# Editing a minibinder against a bacterial response regulator

The starting design is an 85-residue minibinder that lays a strand and a helix against a bacterial two-component system response regulator.

Target sequence: MSTEGKKKVLVVEDNPIFSKMLKARLMSAGFEVIIEEDGLTGYNTALKAEPDVILLDLMLPRMDGHKVCRLLKFSSKFQNVPVIILTSRDLEEDAELAKKNGADAFVVKTTRTDVLMGVINTLLSKAELKKNAV

Starting design: MPKWARELAEKSLEKARREGRRYIEVTAEELERASGTDASLGELVARLLIAAFFSSKNSEIPMVAVVGSDPDNLRVKLYLRDPND

Predicted starting complex, target first:
Amino acid sequence: MSTEGKKKVLVVEDNPIFSKMLKARLMSAGFEVIIEEDGLTGYNTALKAEPDVILLDLMLPRMDGHKVCRLLKFSSKFQNVPVIILTSRDLEEDAELAKKNGADAFVVKTTRTDVLMGVINTLLSKAELKKNAV
Amino acid sequence: MPKWARELAEKSLEKARREGRRYIEVTAEELERASGTDASLGELVARLLIAAFFSSKNSEIPMVAVVGSDPDNLRVKLYLRDPND
């Protein structure tokens, strides 16, 4: 039996009520989940833990989520790791900036769990195929 | 991948590219109508995304957005690559 574990999700979110609820839903869906509360620790944990997908809030202490997204996507280590922006508001300006910074998805936090899981799983599949096309 | 998802994704993307749009938008109502099935909205969205990512050989979709919190307001935006970048 393969020892390949669950896919690993890094969640960078400073609201503990939301992050706890999100972690529970992701674990119930079969993911291993790491929570970080600010952008700098989120970035450093991404380097160390090598997550398969990153869920990233925009409004973070110390370093905003747009900057974290740009730093991740500038790094060659994370070029194929999906970054999903989760946000509490639906502003076209934030979506356009997320696109410019290399985010793979922009999802409002009120999105249904089944839809969010669909986005996550589809992006993981896309990333896996891209890695295997070398 | 269902035929409806491939056709919806390809038709919408081709039209948006021809018209120079920055993204296309597909509503929950459009997904339900095109599918004609009882599948959950999450499944319909996933099928659309798979079709969009894998059926367009000549383009890349750099980002998707999901806005709205219920079936009647859910919109999926498929962002197109900016031709001037």

Binder Val64 and Val66, in the second strand, form backbone hydrogen bonds with target Asp104, Phe106 and Val108. The binder's third helix follows the target helix from Asp114 to Lys126.

Nothing here is measured in a lab: the structures are predicted, and every effect is judged by calculation. Each step edits the current lead, meaning the best design so far.

## The paired strand and its neighbouring helix

Step 1: Binder Ser40 grazes target Asp114, Val45 rests on target Val115, and Met63 nestles among target Ala95, Ala98 and Phe106. What do Ser40Thr, Val45Leu and Met63Trp do?

Result: Predicted binding is much weaker. Trp63 keeps most of methionine's contacts, but Leu45 loosens, and binder Phe53 leaves target Thr122 and Leu123. The added bulk may displace the helix.

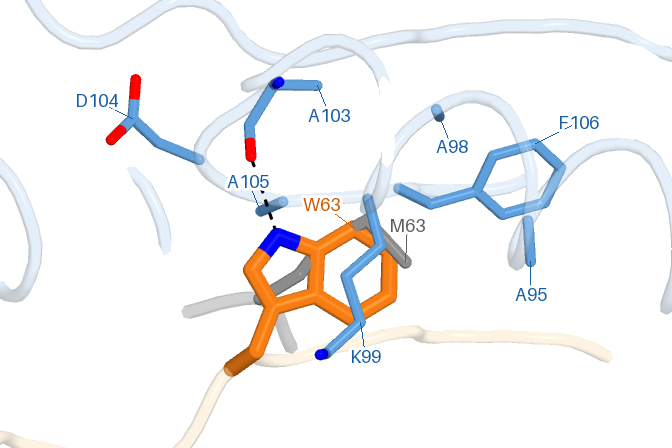
Met63Trp, with the old side chain gray, the new one orange, and target residues including Ala95 and Phe106 blue. Dashes in these pictures mark polar contacts in a single prediction; the text goes by what most predictions agree on, which may be fewer bonds.

Step 2: Binder Val67 contacts target Asp90, Pro71 skims target Arg112, Leu74 meets target Val115, and Arg75 has no stable partner. How do Val67Ile, Pro71Leu, Leu74Val and Arg75Tyr fare?

Result: The calculation strongly disfavors them. Binder positions 71 and 74 disengage, and Arg22 loses its salt bridge to target Glu96. Valine may be too short to replace Leu74.

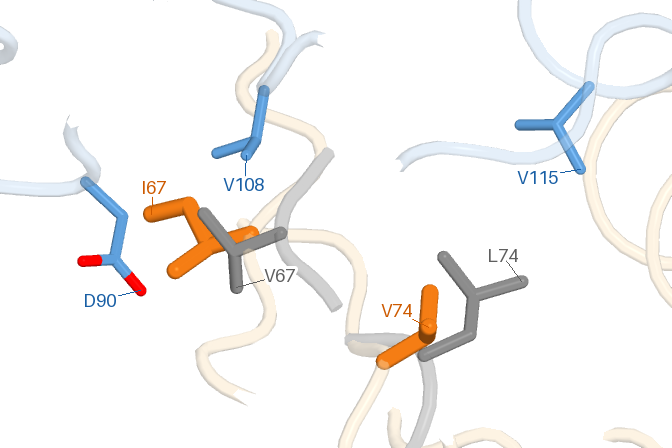
Val67Ile and Leu74Val with target Asp90, Val108 and Val115.

Step 3: Binder Phe53 lies against target Thr122, Leu123 and Lys126, while Asp82 brushes target Lys99. What if Phe53Tyr and Asp82Glu join Val45Trp and Val67Leu?

Result: The set is expected to hurt greatly. Glu82 gains a salt bridge to target Lys99, but Tyr53 keeps only target Lys126. Its hydroxyl may suit the nonpolar patch poorly.

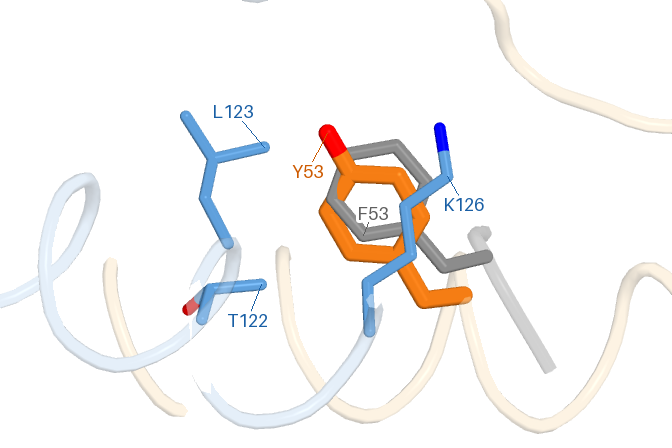
Phe53Tyr with target Thr122, Leu123 and Lys126.

Step 4: Binder Gly42 hydrogen-bonds through its backbone to target Asp114, and Ile50 and Ser69 graze target Thr122 and Thr110, respectively. What follows from Gly42Arg, Ile50Val, Phe53Asn and Ser69Thr?

Result: Predicted binding is far weaker. Arg42 leans on target Asp114 and Val115, while Asn53 scarcely reaches target Lys126. Losing the ring's nonpolar surface probably contributes.

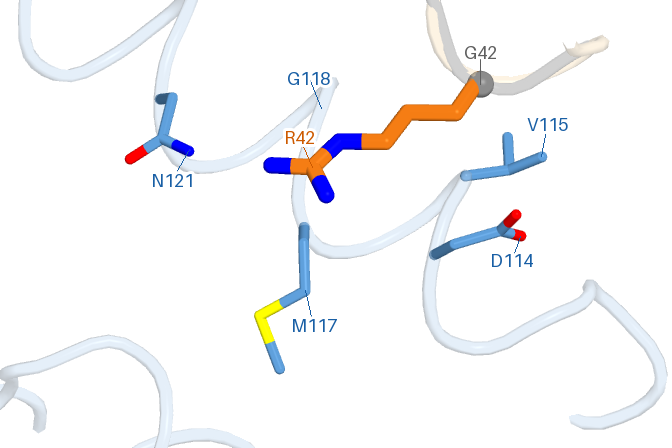
Gly42Arg with target Asp114, Val115 and Gly118.

Step 5: Binder Leu41 meets target Arg112, Phe54 covers target Lys126 and Leu129, and Gly68 skims target Val108 and Thr110. What about Leu41Phe, Phe54Gly, Gly68Ser and Pro71Phe?

Result: The combination is computed to be unfavorable. Phe41 retains target Arg112 and the Ser68 backbone bonds to target Asp90, but Gly54 and Phe71 make no lasting contact. Glycine may also fray the helix.

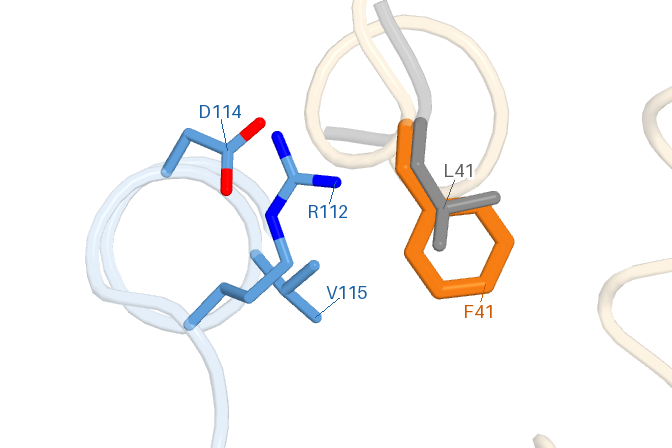
Leu41Phe with target Arg112, Asp114 and Val115.

Step 6: Binder Val66 pairs with target Phe106 and Val108, and Tyr79 rests on target Lys99. What happens with Val66Pro, Tyr79Phe, Ile50Val and Ser69Asp?

Result: Predicted binding is much weaker, and no reliable arrangement emerges. Proline lacks the backbone NH needed for strand pairing, making it a likely, though unisolated, cause.

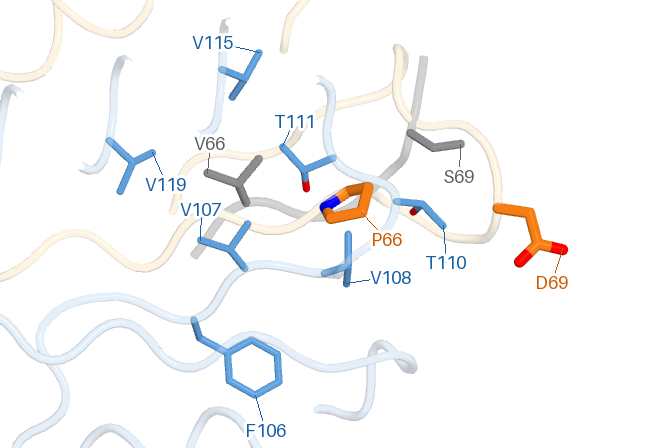
Val66Pro and Ser69Asp laid onto the earlier pose, with target Phe106, Val108 and Thr110.

## The flanking strands and the helix face

Step 7: Binder Tyr23, in the first strand, lightly touches target Glu92, and the Leu80 backbone bonds to target Lys99. How do Tyr23Lys, Ile50Tyr and Leu80Trp compare?

Result: They are disfavored by the calculation, so the starting design remains the current lead. Lys23 forms a salt bridge with target Glu92, but position 80 loses its hydrogen bond and binder Arg22 its bridge to target Glu96. These losses plausibly outweigh the gain.

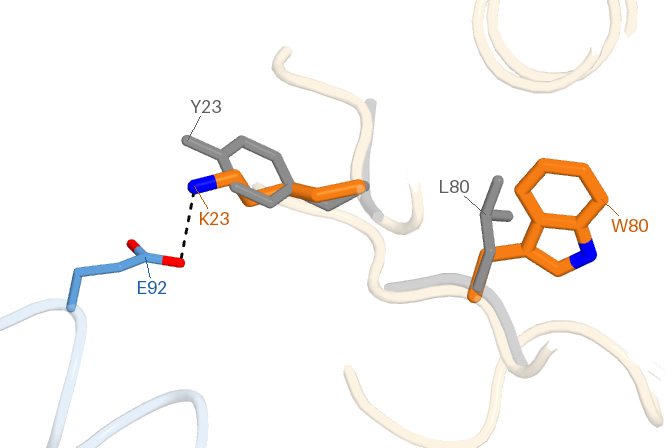
Tyr23Lys and Leu80Trp with target Glu92.

Step 8: In the binder's third strand, Tyr79 contacts target Lys99 and Lys77 grazes target Glu92. Binder Leu49 sits on target Val119 and Thr122, while Glu32 has no regular partner. What do Glu32Lys, Leu49Ile, Lys77Arg and Tyr79Trp do?

Result: Predicted binding is stronger, and all four edits carry forward. Trp79 spreads across target Glu92, Ala95, Glu96 and Lys99, and binder Tyr23 and Pro62 gain packing nearby. The broader ring may outweigh loosened contacts at binder Ile49 and Phe54, although it is not tested alone.

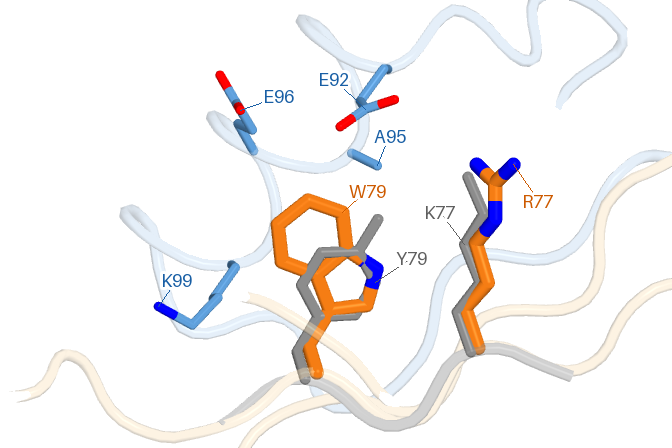
Tyr79Trp and Lys77Arg with target Glu92, Ala95, Glu96 and Lys99.

Step 9: Binder Tyr23 now hydrogen-bonds to target Glu92, Leu41 spans target Arg112 and Val115, and Phe53 meets target Lys126. What comes of Tyr23Trp, Leu41Val and Phe53Glu?

Result: These edits are expected to hurt. Glu53 forms a salt bridge with target Lys126, but Trp23 lacks the hydrogen bond, and binder Val45 and Leu74 leave target Val115. New charge pairs apparently cannot offset these losses.

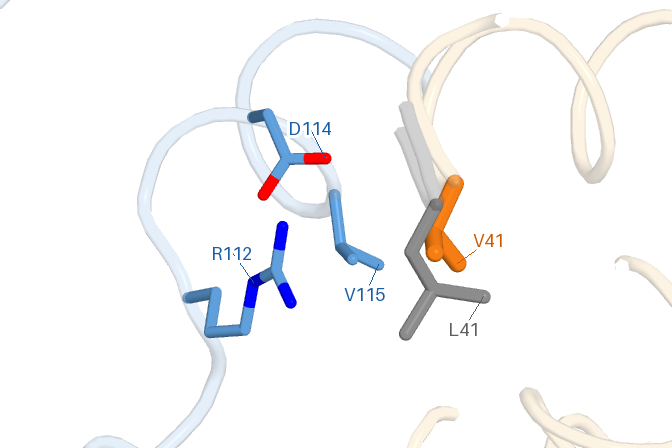
Leu41Val with target Arg112, Asp114 and Val115.

Step 10: Binder Ile49 brushes target Val119 and Thr122, Val64 pairs with target Asp104 and Phe106, and Ala65 also touches Phe106. How do Leu41Tyr, Ile49His, Val64Ile and Ala65Met fare?

Result: They are computed to be highly unfavorable. His49, Ile64 and Met65 add packing, yet Tyr41 loses target Arg112 and binder Gly68 loses a backbone bond to target Asp90. The contacts do not clearly explain so large a drop.

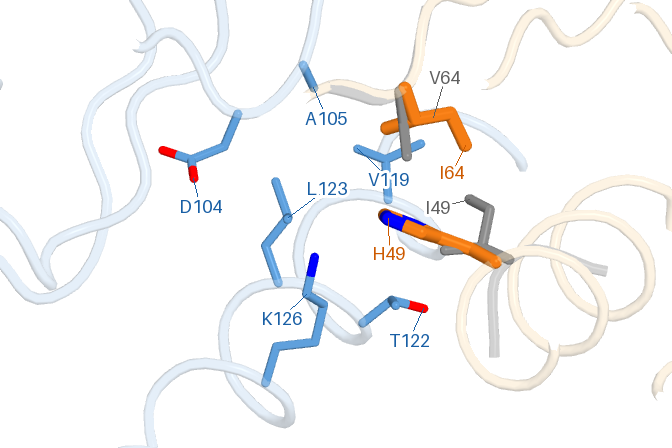
Val64Ile and Ile49His with target Ala105, Thr122 and Leu123.

Step 11: Binder Ile50 now rests on target Thr122, while Glu43 in the same helix and Ser59 in a loop make no persistent contact. What about Glu43Thr, Ile50Val and Ser59Gly?

Result: The calculation favors them, and all three enter the current lead. Val50 only grazes target Thr122 and the others still lack partners, so the contacts leave this gain unexplained.

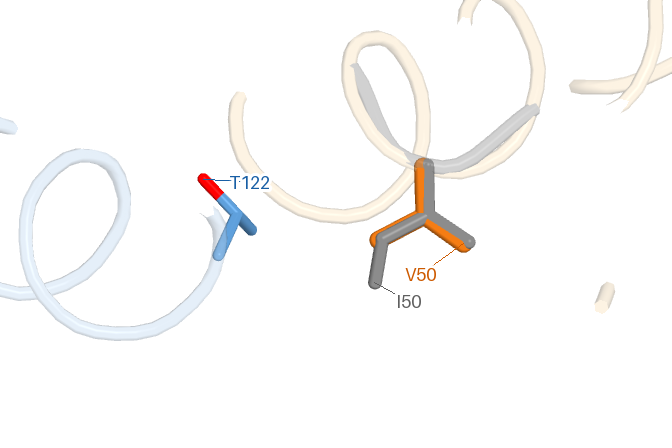
Ile50Val with target Thr122.

## The loops and the central strand

Step 12: Binder Val45 contacts target Val115, Pro71 now lies against target Arg112, and the Leu80 backbone bonds to target Lys99. What follows from Val45Ile, Pro71Ile and Leu80Ile?

Result: Predicted binding is weaker. Ile45 and Ile71 keep their partners, but Ile80 loses the hydrogen bond, and target Arg112 loses binder Leu41 and a salt bridge with binder Asp72. Proline's rigidity may help position this loop.

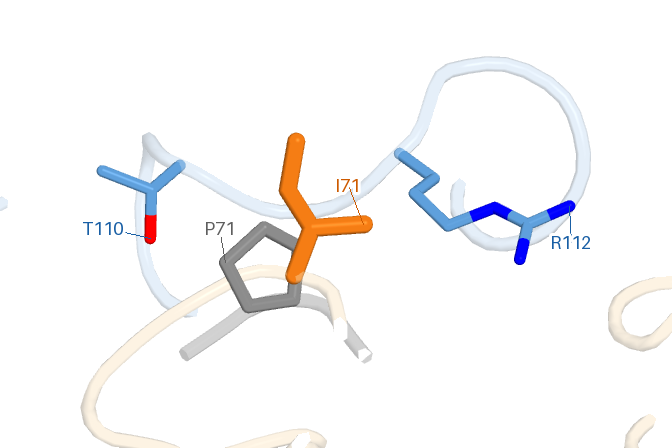
Pro71Ile with target Thr110 and Arg112.

Step 13: Binder Ser40 skims target Asp114, Leu41 covers target Arg112 and Val115, and Ile49 meets target Thr122. What do Ser40Ala, Leu41Arg, Ile49Ala and Val64Ile do?

Result: The calculation heavily disfavors the set. Strand pairing persists, but Arg41 sits near target Arg112, and Ala49 hardly reaches target Thr122. Repulsion between positive charges and reduced packing probably both contribute.

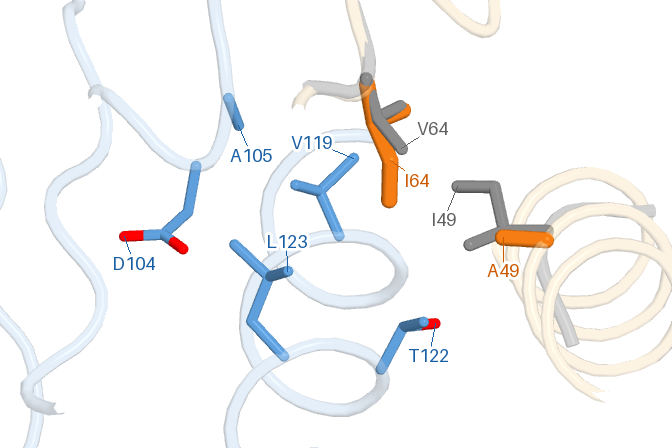
Val64Ile and Ile49Ala with target Asp104, Ala105 and Thr122.

Step 14: The side chain of binder Val66 fits against target Val107, Thr111 and Val115, and the Gly68 backbone bonds to target Asp90. What happens with Ser40Asp, Val66Trp, Gly68Tyr and Ser69His?

Result: Predicted binding is far weaker, and the binder cannot be placed with confidence. Large rings may crowd the paired strands, while Asp40 could repel target Asp114.

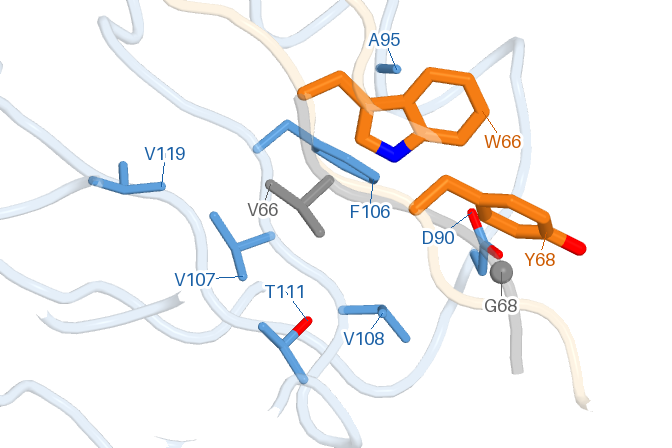
Val66Trp and Gly68Tyr laid onto the earlier pose, with target Asp90, Val107 and Thr111.

Step 15: Binder Met63 still lies among target Ala95, Ala98, Ala103 and Phe106. How does Met63Asp fare alongside Leu41Pro, Ser69Asp and Leu80Val?

Result: Together they are expected to hurt severely, and the modelled placement is uncertain. Putting a charge into methionine's largely nonpolar pocket is probably costly, and proline may disturb the start of the binder helix.

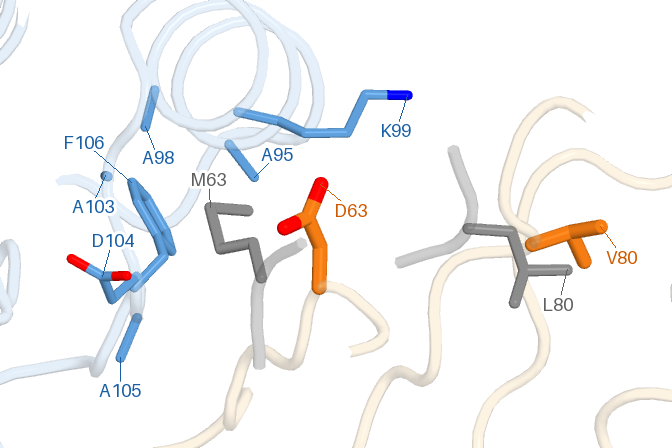
Met63Asp and Leu80Val laid onto the earlier pose, with target Ala95, Lys99 and Phe106.

Step 16: Binder Val64 and Val66 pair with the target strand, Gly42 bonds to target Asp114, and Pro71 contacts target Arg112. What comes of Gly42Asn, Val64Glu, Val66Phe and Pro71Tyr?

Result: The edits are computed to be very unfavorable, with no dependable model of the complex. A negative charge near target Asp104 and extra bulk at binder position 66 may disrupt the pairing.

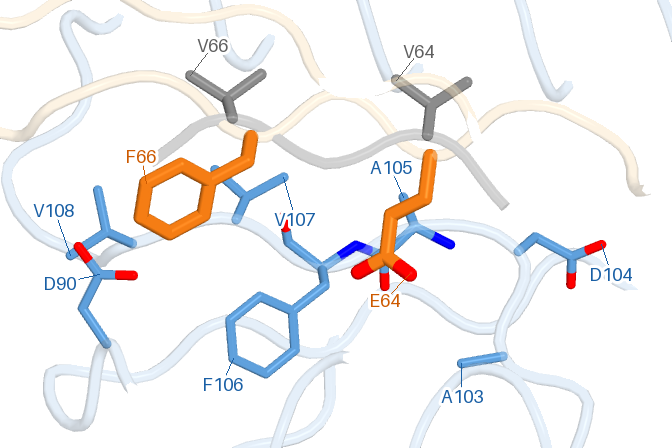
Val66Phe and Val64Glu laid onto the earlier pose, with target Asp104, Phe106 and Val108.

## The whole interface

The best design overall comes from step 11 and carries Glu32Lys, Glu43Thr, Leu49Ile, Ile50Val, Ser59Gly, Lys77Arg and Tyr79Trp.

Final design: MPKWARELAEKSLEKARREGRRYIEVTAEELKRASGTDASLGTLVARLIVAAFFSSKNGEIPMVAVVGSDPDNLRVRLWLRDPND

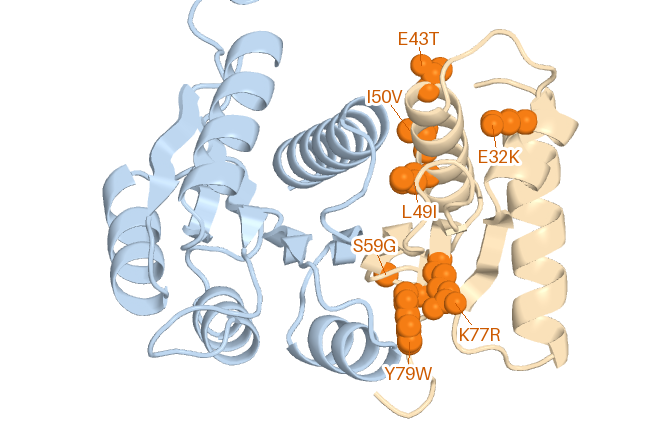
The final complex, with the target pale blue, the binder pale orange, and side chains that differ from the start as orange spheres.

The predictions favor a binder strand paired along target Asp104 to Val108, with flexible, nonpolar Met63 in the adjoining pocket and compact valines at 64 and 66. Beside it, they favor a broad ring, binder Trp79, across the target helix. Binder Arg22 pairs with target Glu96, while binder Tyr23 and Arg77 make polar contacts with target Glu92.

On the binder helix, the favored pattern is nonpolar Leu41, Val45, Ile49 and Phe53, with glycine at 42. In the loops, binder Pro71 and Asp72 hold target Arg112, Leu74 reaches target Val115, and the Gly68 and Leu80 backbones supply hydrogen bonds.

Because edits come in groups, each single-residue preference is an inference. The predictions argue against proline or large rings at binder position 66, charge at 41, 63 or 64, extra bulk at 45, polar replacements at 53, and trading established packing for a new salt bridge.